The starting design is a 70-residue helical minibinder set against an anaerobic regulatory protein from Mucilaginibacter. Every structure here is modeled, so each effect on binding is a prediction rather than a measurement.

Target sequence: MKTLELAIAKHPFFDDLPEEDIRSIAGQANIVNFKEGDVLFKEGDDADKFYLIIKGKVALETYTPGRGVINIQTVEDGEMLGWSWLVAPYKYRFAAKVITKTEMIVINGTQLRADCEKKPVLGYEMMKRMVRAIALRLEQTRLMLMDIYGKRYKKIDHGGYYL

Starting design: DEEEIRQRLRLYIEQAQALIDFAPYLPPETARVVLEFIYEYLEEVEEEFGDDEDLRRLVRRFRRVLDYYN

Folding the sequences together gives this model.
């Protein structure tokens, strides 16, 4: 098994994926190292790449006129970065900026989407994994909204709960 | 602050929209279970942030899609 295929097989997103499918994905993938400050994509860019973090840290960011750049989520080791390559209109919804030196698997999203459509078993395995990853992210985002900014916590004082 | 909350809420909405968009590609029973599970938490978010029009629209769409699977 080639070095790239081994890296794909070891990534949590592709856990238990058959070797044939790993080989097919490897044909349109590369391992890429990014340095702190690199911009992977900007809001509105055509979503033609699927990024998976082997090791490192990436910020999802958005620009607002009144506040400038806001970091809205941090993506780390073993996580995938984005689903926009798979969902029309295939545009990135946020910007992504590398926070620390980061090693990634970078996959041609246009070709991977086409392969999923052509190979229903692969398509299902990918969709199952995408749904799981997005659902985990959704829960993390909810907790951030509710536990930091919501009513779940009482005020902090000498006799209260923490916020 | 208010703007940071708004942008994180926007991220939440985009994540939920993606799950709705992926539902047709799953077995119907699996889609229903996933959507039902998420819907319970979505209602909690709506209670806290219910004056956000995009969130209200999302909850209505989610309910409509979930009704299709039930």
């Amino acid at each position: 098994m080639k070095t790239l295929e081994l890296a794909i097989a070891k990534h949590p997103f592709f856990d238990d994926l058959p070797e044939e499918d790993i080989r097919s994905i490897a044909g349109q993938a590369n391992i890429v190292n990014f340095k702190e400050g690199d911009v992977l994509f900007k809001e509105g860019d055509d979503a033609d790449k699927f990024y998976l973090i082997i090791k490192g840290k990436v910020a999802l960011e958005t620009y607002t006129p009144g506040r400038g750049v806001i970091n809205i989520q941090t993506v780390e080791d073993g996580e995938m970065l984005g689903w926009s390559w798979l969902v029309a209109p295939y545009k990135y919804r946020f910007a992504a900026k590398v926070i620390t030196k980061t090693e990634m698997i970078v996959i041609n999203g246009t070709q991977l989407r086409a392969d999923c459509e052509k190979k229903p078993v692969l398509g299902y395995e990918m969709m199952k994994r995408m749904v799981r990853a997005i659902a985990l992210r959704l829960e993390q985002t909810r907790l951030m909204l509710m536990d930091i900014y919501g009513k779940r916590y009482k005020k902090i004082d000498h006799g209260g709960y923490y916020l | 602050d208010e703007e940071e909350i708004r942008q994180r809420l926007r991220l939440y909405i985009e994540q939920a929209q993606a799950l709705i968009d992926f539902a047709p590609y799953l077995p119907p029973e699996t889609a229903r279970v996933v959507l039902e599970f998420i819907y319970e938490y979505l209602e909690e978010v709506e209670e806290e942030f219910g004056d956000d029009e995009d969130l209200r629209r999302l909850v209505r769409r989610f309910r409509r899609v979930l009704d299709y699977y039930n």

The binder's first helix runs from the target's strands, around Thr62 and Ile72, along a helical face stretching from Leu145 to Met127. Its second helix lies beside the target's Leu138, Arg142 and Met146. Each variant edits the template, the best binder so far, and is compared with it.

## Variant 1

What do L11V and E14Y do in the first helix? Predicted binding is reduced. The smaller Val11 no longer reaches the target's Gln73. Tyr14 hydrogen-bonds to the target's Trp83 and Ser84 but gives up the salt bridge to Arg93. Either loss could outweigh the new bonds.

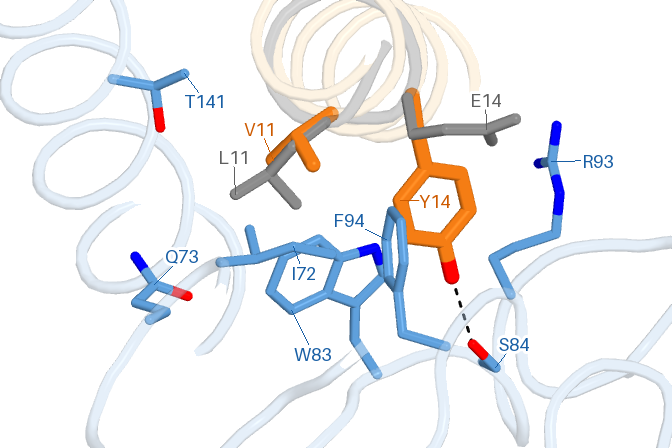
E14Y and L11V near the target's Gln73, Trp83 and Arg93, with old side chains gray, new ones orange and target residues blue. These views use one predicted model apiece and draw its polar contacts as dashes; some don't hold up in repeat predictions, and the text doesn't count them.

## Variant 2

How do E4D and R10L fare? They bring a large predicted loss. The shorter Asp4 barely reaches the target's Arg67, Glu4's salt-bridge partner. Leu10 cannot reproduce Arg10's salt bridge to Glu43 or its hydrogen bonds to Thr62 and the Arg93 backbone. The binder's Glu14 also loses its salt bridge.

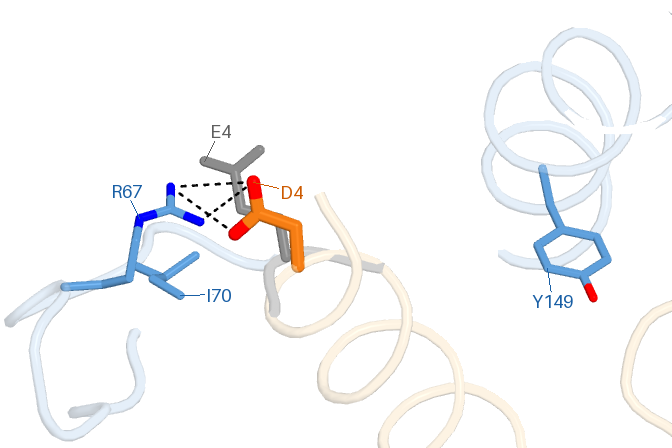
E4D beside the target's Arg67, Ile70 and Tyr149.

## Variant 3

What follows from D1E, L9I, Y25Q and L26I? The variant comes out behind in the prediction. Ile9, Gln25 and Ile26 keep their predecessors' partners, and Ile26 adds the target's Met127. Glu1, however, drops the salt bridge to Arg67, one possible cause.

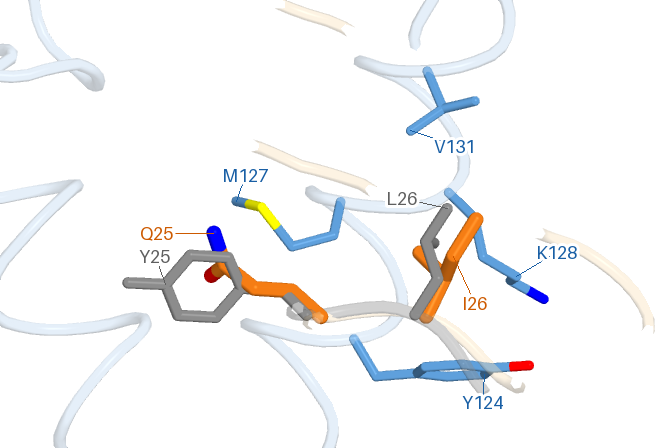
L26I and Y25Q near the target's Tyr124, Met127 and Val131.

## Variant 4

What happens with L11Q, Q15R, V34W and Y41T? The design is predicted to bind far worse, and its placement is too uncertain to read contacts. Plausibly, polar Gln11 suits the site at the target's Ile72 and Phe94 poorly, or Arg15 is repelled by the target's Arg137.

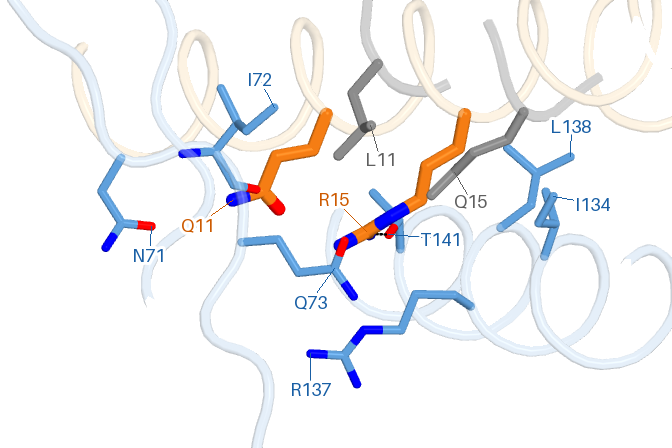
Q15R and L11Q with the target's Ile72, Arg137 and Thr141.

## Variant 5

Where do L26V and V45W leave the design? It falls far behind in the prediction. Val26, in the loop, still touches the target's Val131. Bulky Trp45 spreads from Arg142 onto Leu145 and Met146, while the binder's Glu44, Glu48 and Phe49 lose their contacts with those residues. It may be crowding out its neighbors.

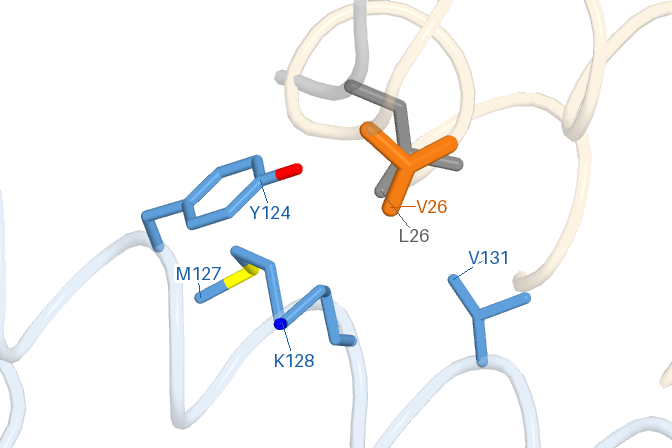
L26V near the target's Met127 and Val131.

## Variant 6

What is the effect of I5R, R8I, F22L and E48D? This is a predicted gain, and all four edits enter the template. Arg5 meets the target's Tyr149, and Ile8 lies against Met144, Leu145 and Tyr149, a patch that plausibly suits a nonpolar side chain. Leu22 keeps Leu86, Val87 and Val131 from phenylalanine's wider footprint, while Asp48 leaves Met146 and only grazes the target. No edit can be credited alone.

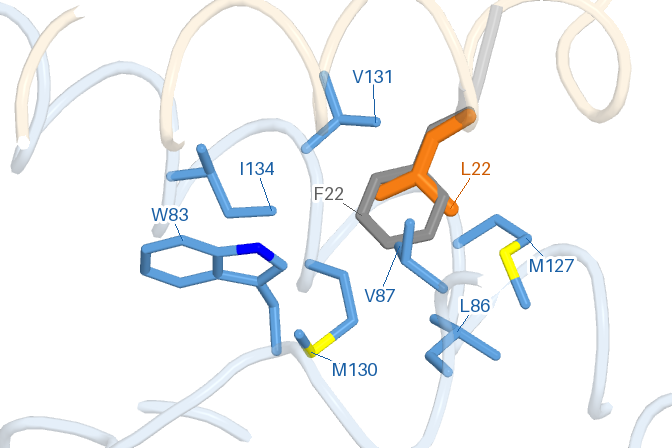
F22L among the target's Trp83, Leu86, Val87 and Val131.

## Variant 7

Do E44D and F62H make a difference? Predicted binding is essentially unchanged, so the template stays. Asp44 preserves the salt bridge to the target's Arg142, suggesting that either acid serves. Position 62, in the binder's third helix, has no lasting target contact before or after.

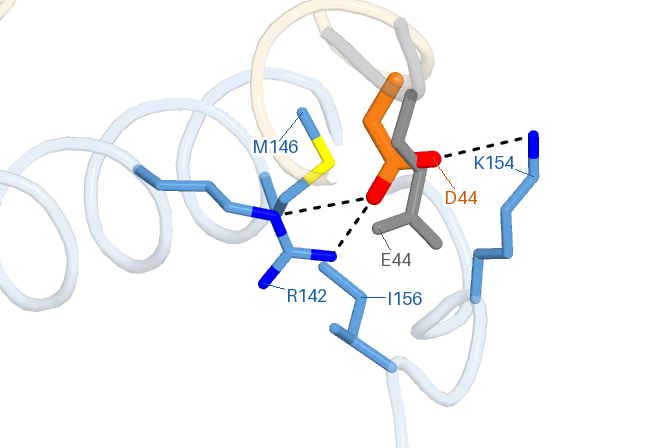
E44D beside the target's Arg142 and Met146.

## Variant 8

What comes of E4V, L11I, L19K and V45L? The predicted loss is large, and no reliable bound arrangement emerges. Val4 cannot make the hydrogen bond that Glu4 now gives the target's Tyr149. Lys19 brings charge where leucine met nonpolar Val131, Ile134 and Ala135, a plausible but unproven cause.

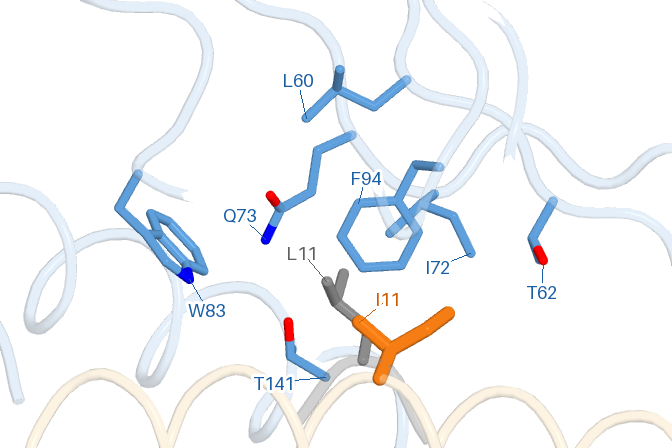
L11I with the target's Leu60, Ile72, Phe94 and Thr141.

## Variant 9

How do I8F and L22M compare with the template? They are expected to hurt. Phe8 gains the target's Ile72 but loses Leu145. Met22 leaves Leu86 and reaches Met127, Met130 and Ile134. Touching more residues need not mean fitting better, and the contacts do not settle the cause.

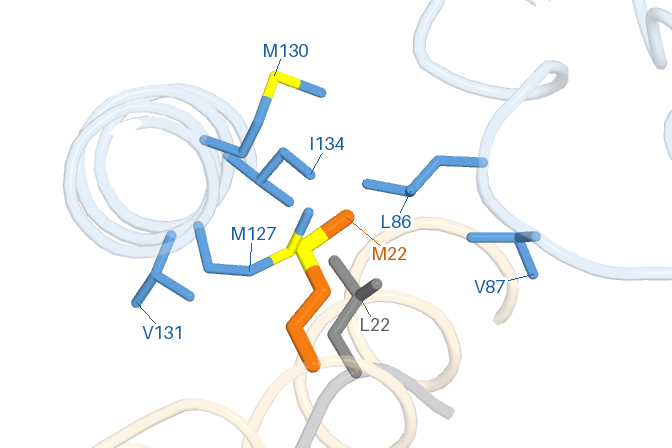
L22M among the target's Leu86, Val87, Met130 and Ile134.

## Variant 10

What about E4A and R10K? The pair is predicted to bind worse. Ala4 loses the hydrogen bond to the target's Tyr149. Lys10 keeps the Glu43 salt bridge but not the bonds to Thr62 and the Arg93 backbone, suggesting that arginine's broad hydrogen-bonding group offers more than charge.

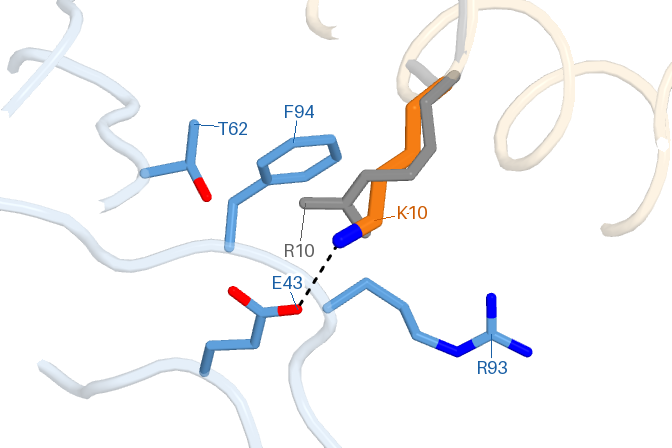
R10K with the target's Glu43, Thr62, Arg93 and Phe94.

## Variant 11

What do R10N and E47Q change? Predicted binding is reduced. Short, neutral Asn10 loses arginine's polar network and only brushes the target's Phe94. In the second helix, Gln47 gives up a salt bridge to the target's Arg152. Both losses may contribute.

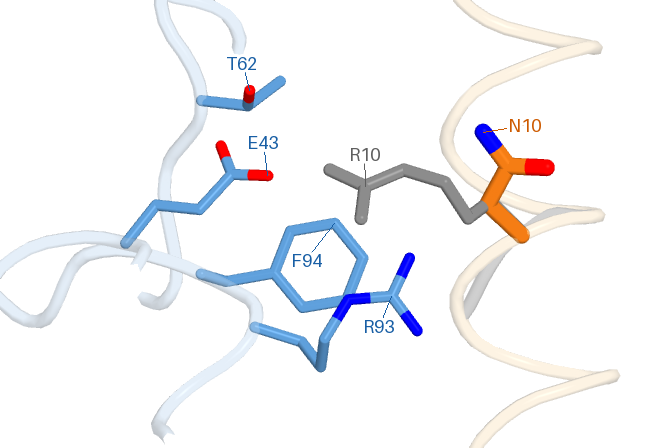
R10N with the target's Glu43, Thr62 and Phe94.

## Variant 12

How does the design respond to E14Q and D48Q? It comes out about level in the prediction, and neither edit is kept. Gln14 rests against the target's Arg93 and Phe94 without a salt bridge, while Gln48 picks up Tyr149. The bridge therefore looks dispensable, unless the new contacts compensate.

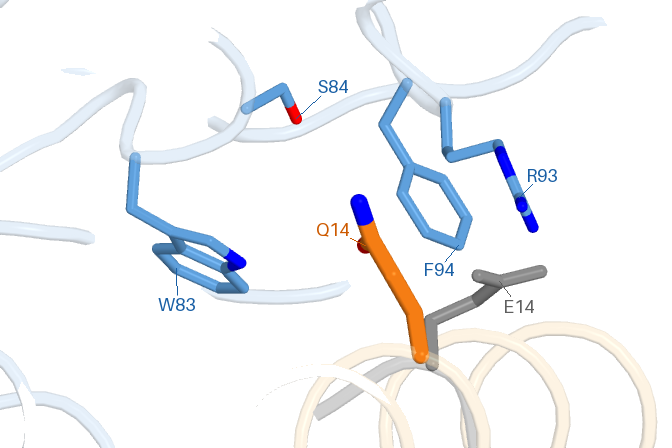
E14Q near the target's Trp83, Arg93 and Phe94.

## Variant 13

What results from L11V, Y12N, E47M and D48L? Together they are expected to hurt greatly. Val11 loses the target's Leu60 and Gln73, Asn12 loses Arg142 and Leu145, and Met47 loses the Arg152 salt bridge. Leu48 gains Met146, which probably cannot offset thinner packing at the center.

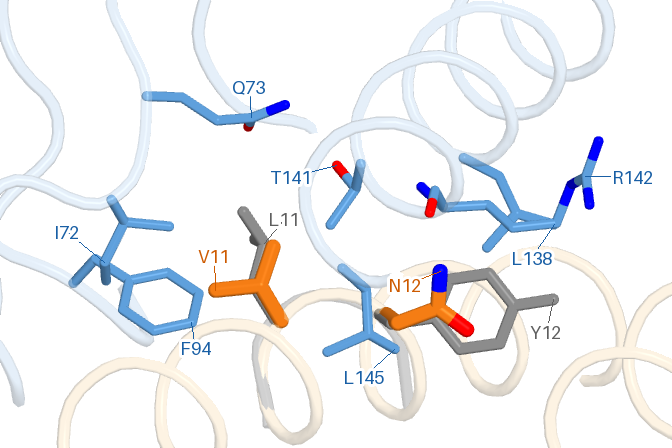
L11V and Y12N near the target's Ile72, Phe94, Leu138 and Leu145.

## Variant 14

How do R10I, L11M, A18Y and I38K perform? The variant is predicted to bind much worse. Ile10 forfeits arginine's polar bonds, and Met11 loses the target's Thr141. Tyr18 hydrogen-bonds to Ser84 and Lys38 to the Ala135 backbone, but these additions apparently do not compensate.

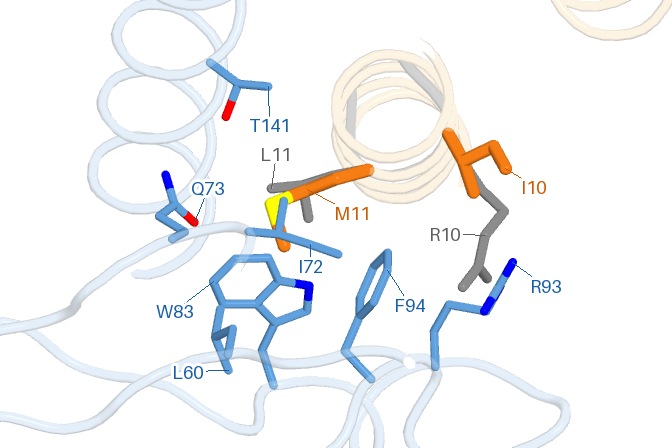
L11M and R10I near the target's Ile72, Arg93, Phe94 and Thr141.

## Variant 15

Where do D1Y, E4W, E14L and F49D lead? The result is a predicted loss. Tyr1 and Leu14 give up salt bridges to the target's Arg67 and Arg93. Trp4 trades the Tyr149 hydrogen bond for one to the Asn71 backbone plus nonpolar packing. Asp49 bonds to Tyr149 but leaves Leu145. These exchanges are too mixed to identify a cause.

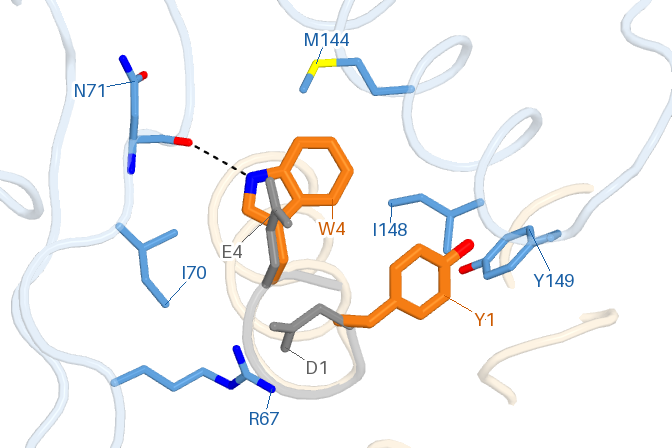
E4W and D1Y near the target's Arg67, Ile70, Ile148 and Tyr149.

## Variant 16

What do Q15V and F49L bring? Predicted binding is sharply reduced. Val15 still packs against the target's Trp83, Arg137 and Leu138, but cannot hydrogen-bond to Thr141 as glutamine does. Leu49 keeps Tyr149 and loses Leu145. The missing bond and the lost aromatic packing may both matter.

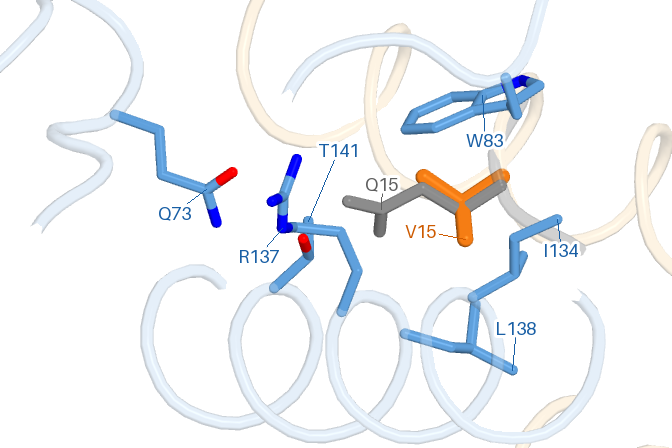
Q15V among the target's Trp83, Arg137, Leu138 and Thr141.

## Variant 17

What happens with L9M and L19I? Predicted binding is improved, and both edits are kept. Met9 touches the target's Leu145 just as leucine does. Ile19 retains Ile134 and Ala135, while it and the binder's Val34 lose Val131. The contacts do not explain the gain, though a subtler fit of shapes could.

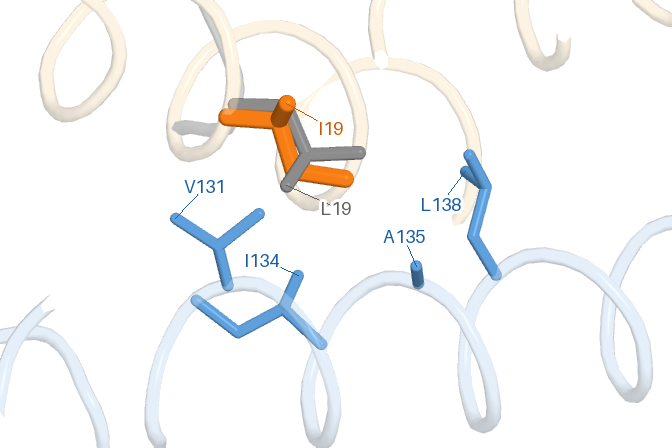
L19I beside the target's Val131, Ile134 and Ala135.

## The final design

Variant 17 is the best overall, carrying I5R, R8I, L9M, L19I, F22L and E48D. It is predicted to bind far better than the starting design, and its interface is modeled with confidence.

Final sequence: DEEERRQIMRLYIEQAQAIIDLAPYLPPETARVVLEFIYEYLEEVEEDFGDDEDLRRLVRRFRRVLDYYN

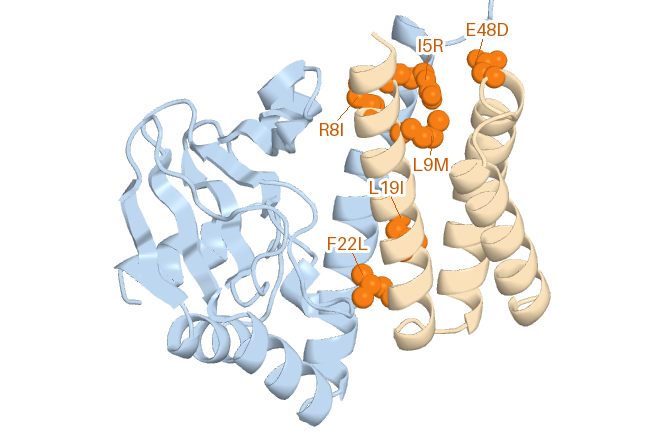
The final complex, with the target pale blue, the binder pale orange and side chains that differ from the start as orange spheres.

## What this target wants

Since edits always come in groups, preferences at single positions are inferences. The predictions favor a first helix that combines precise polar bonds with nonpolar packing. The binder's Arg10 links the target's Glu43, Thr62 and Arg93 backbone, and Gln15 bonds to Thr141. Leu11 fills the site around Leu60, Ile72 and Phe94, while Tyr12 spans Leu138 to Leu145. Every variant replacing one of these four binder residues comes out behind in the prediction.

Around them, the predictions favor medium-sized nonpolar side chains: Ile8 and Met9 against the target's Leu145, Ile19 against Ile134 and Ala135, and Leu22 and Leu26 against Val131. At the edges they favor Asp1 facing Arg67, Glu4 and Phe49 meeting Tyr149, and an acid at binder position 44 for Arg142. Binder positions 14 and 48 appear to tolerate glutamine.

The predictions argue against shrinking the binder's Leu11 or Tyr12, putting charge at position 19, adding tryptophan's bulk at 45, or giving up the hydrogen bonds of Arg10 and Gln15.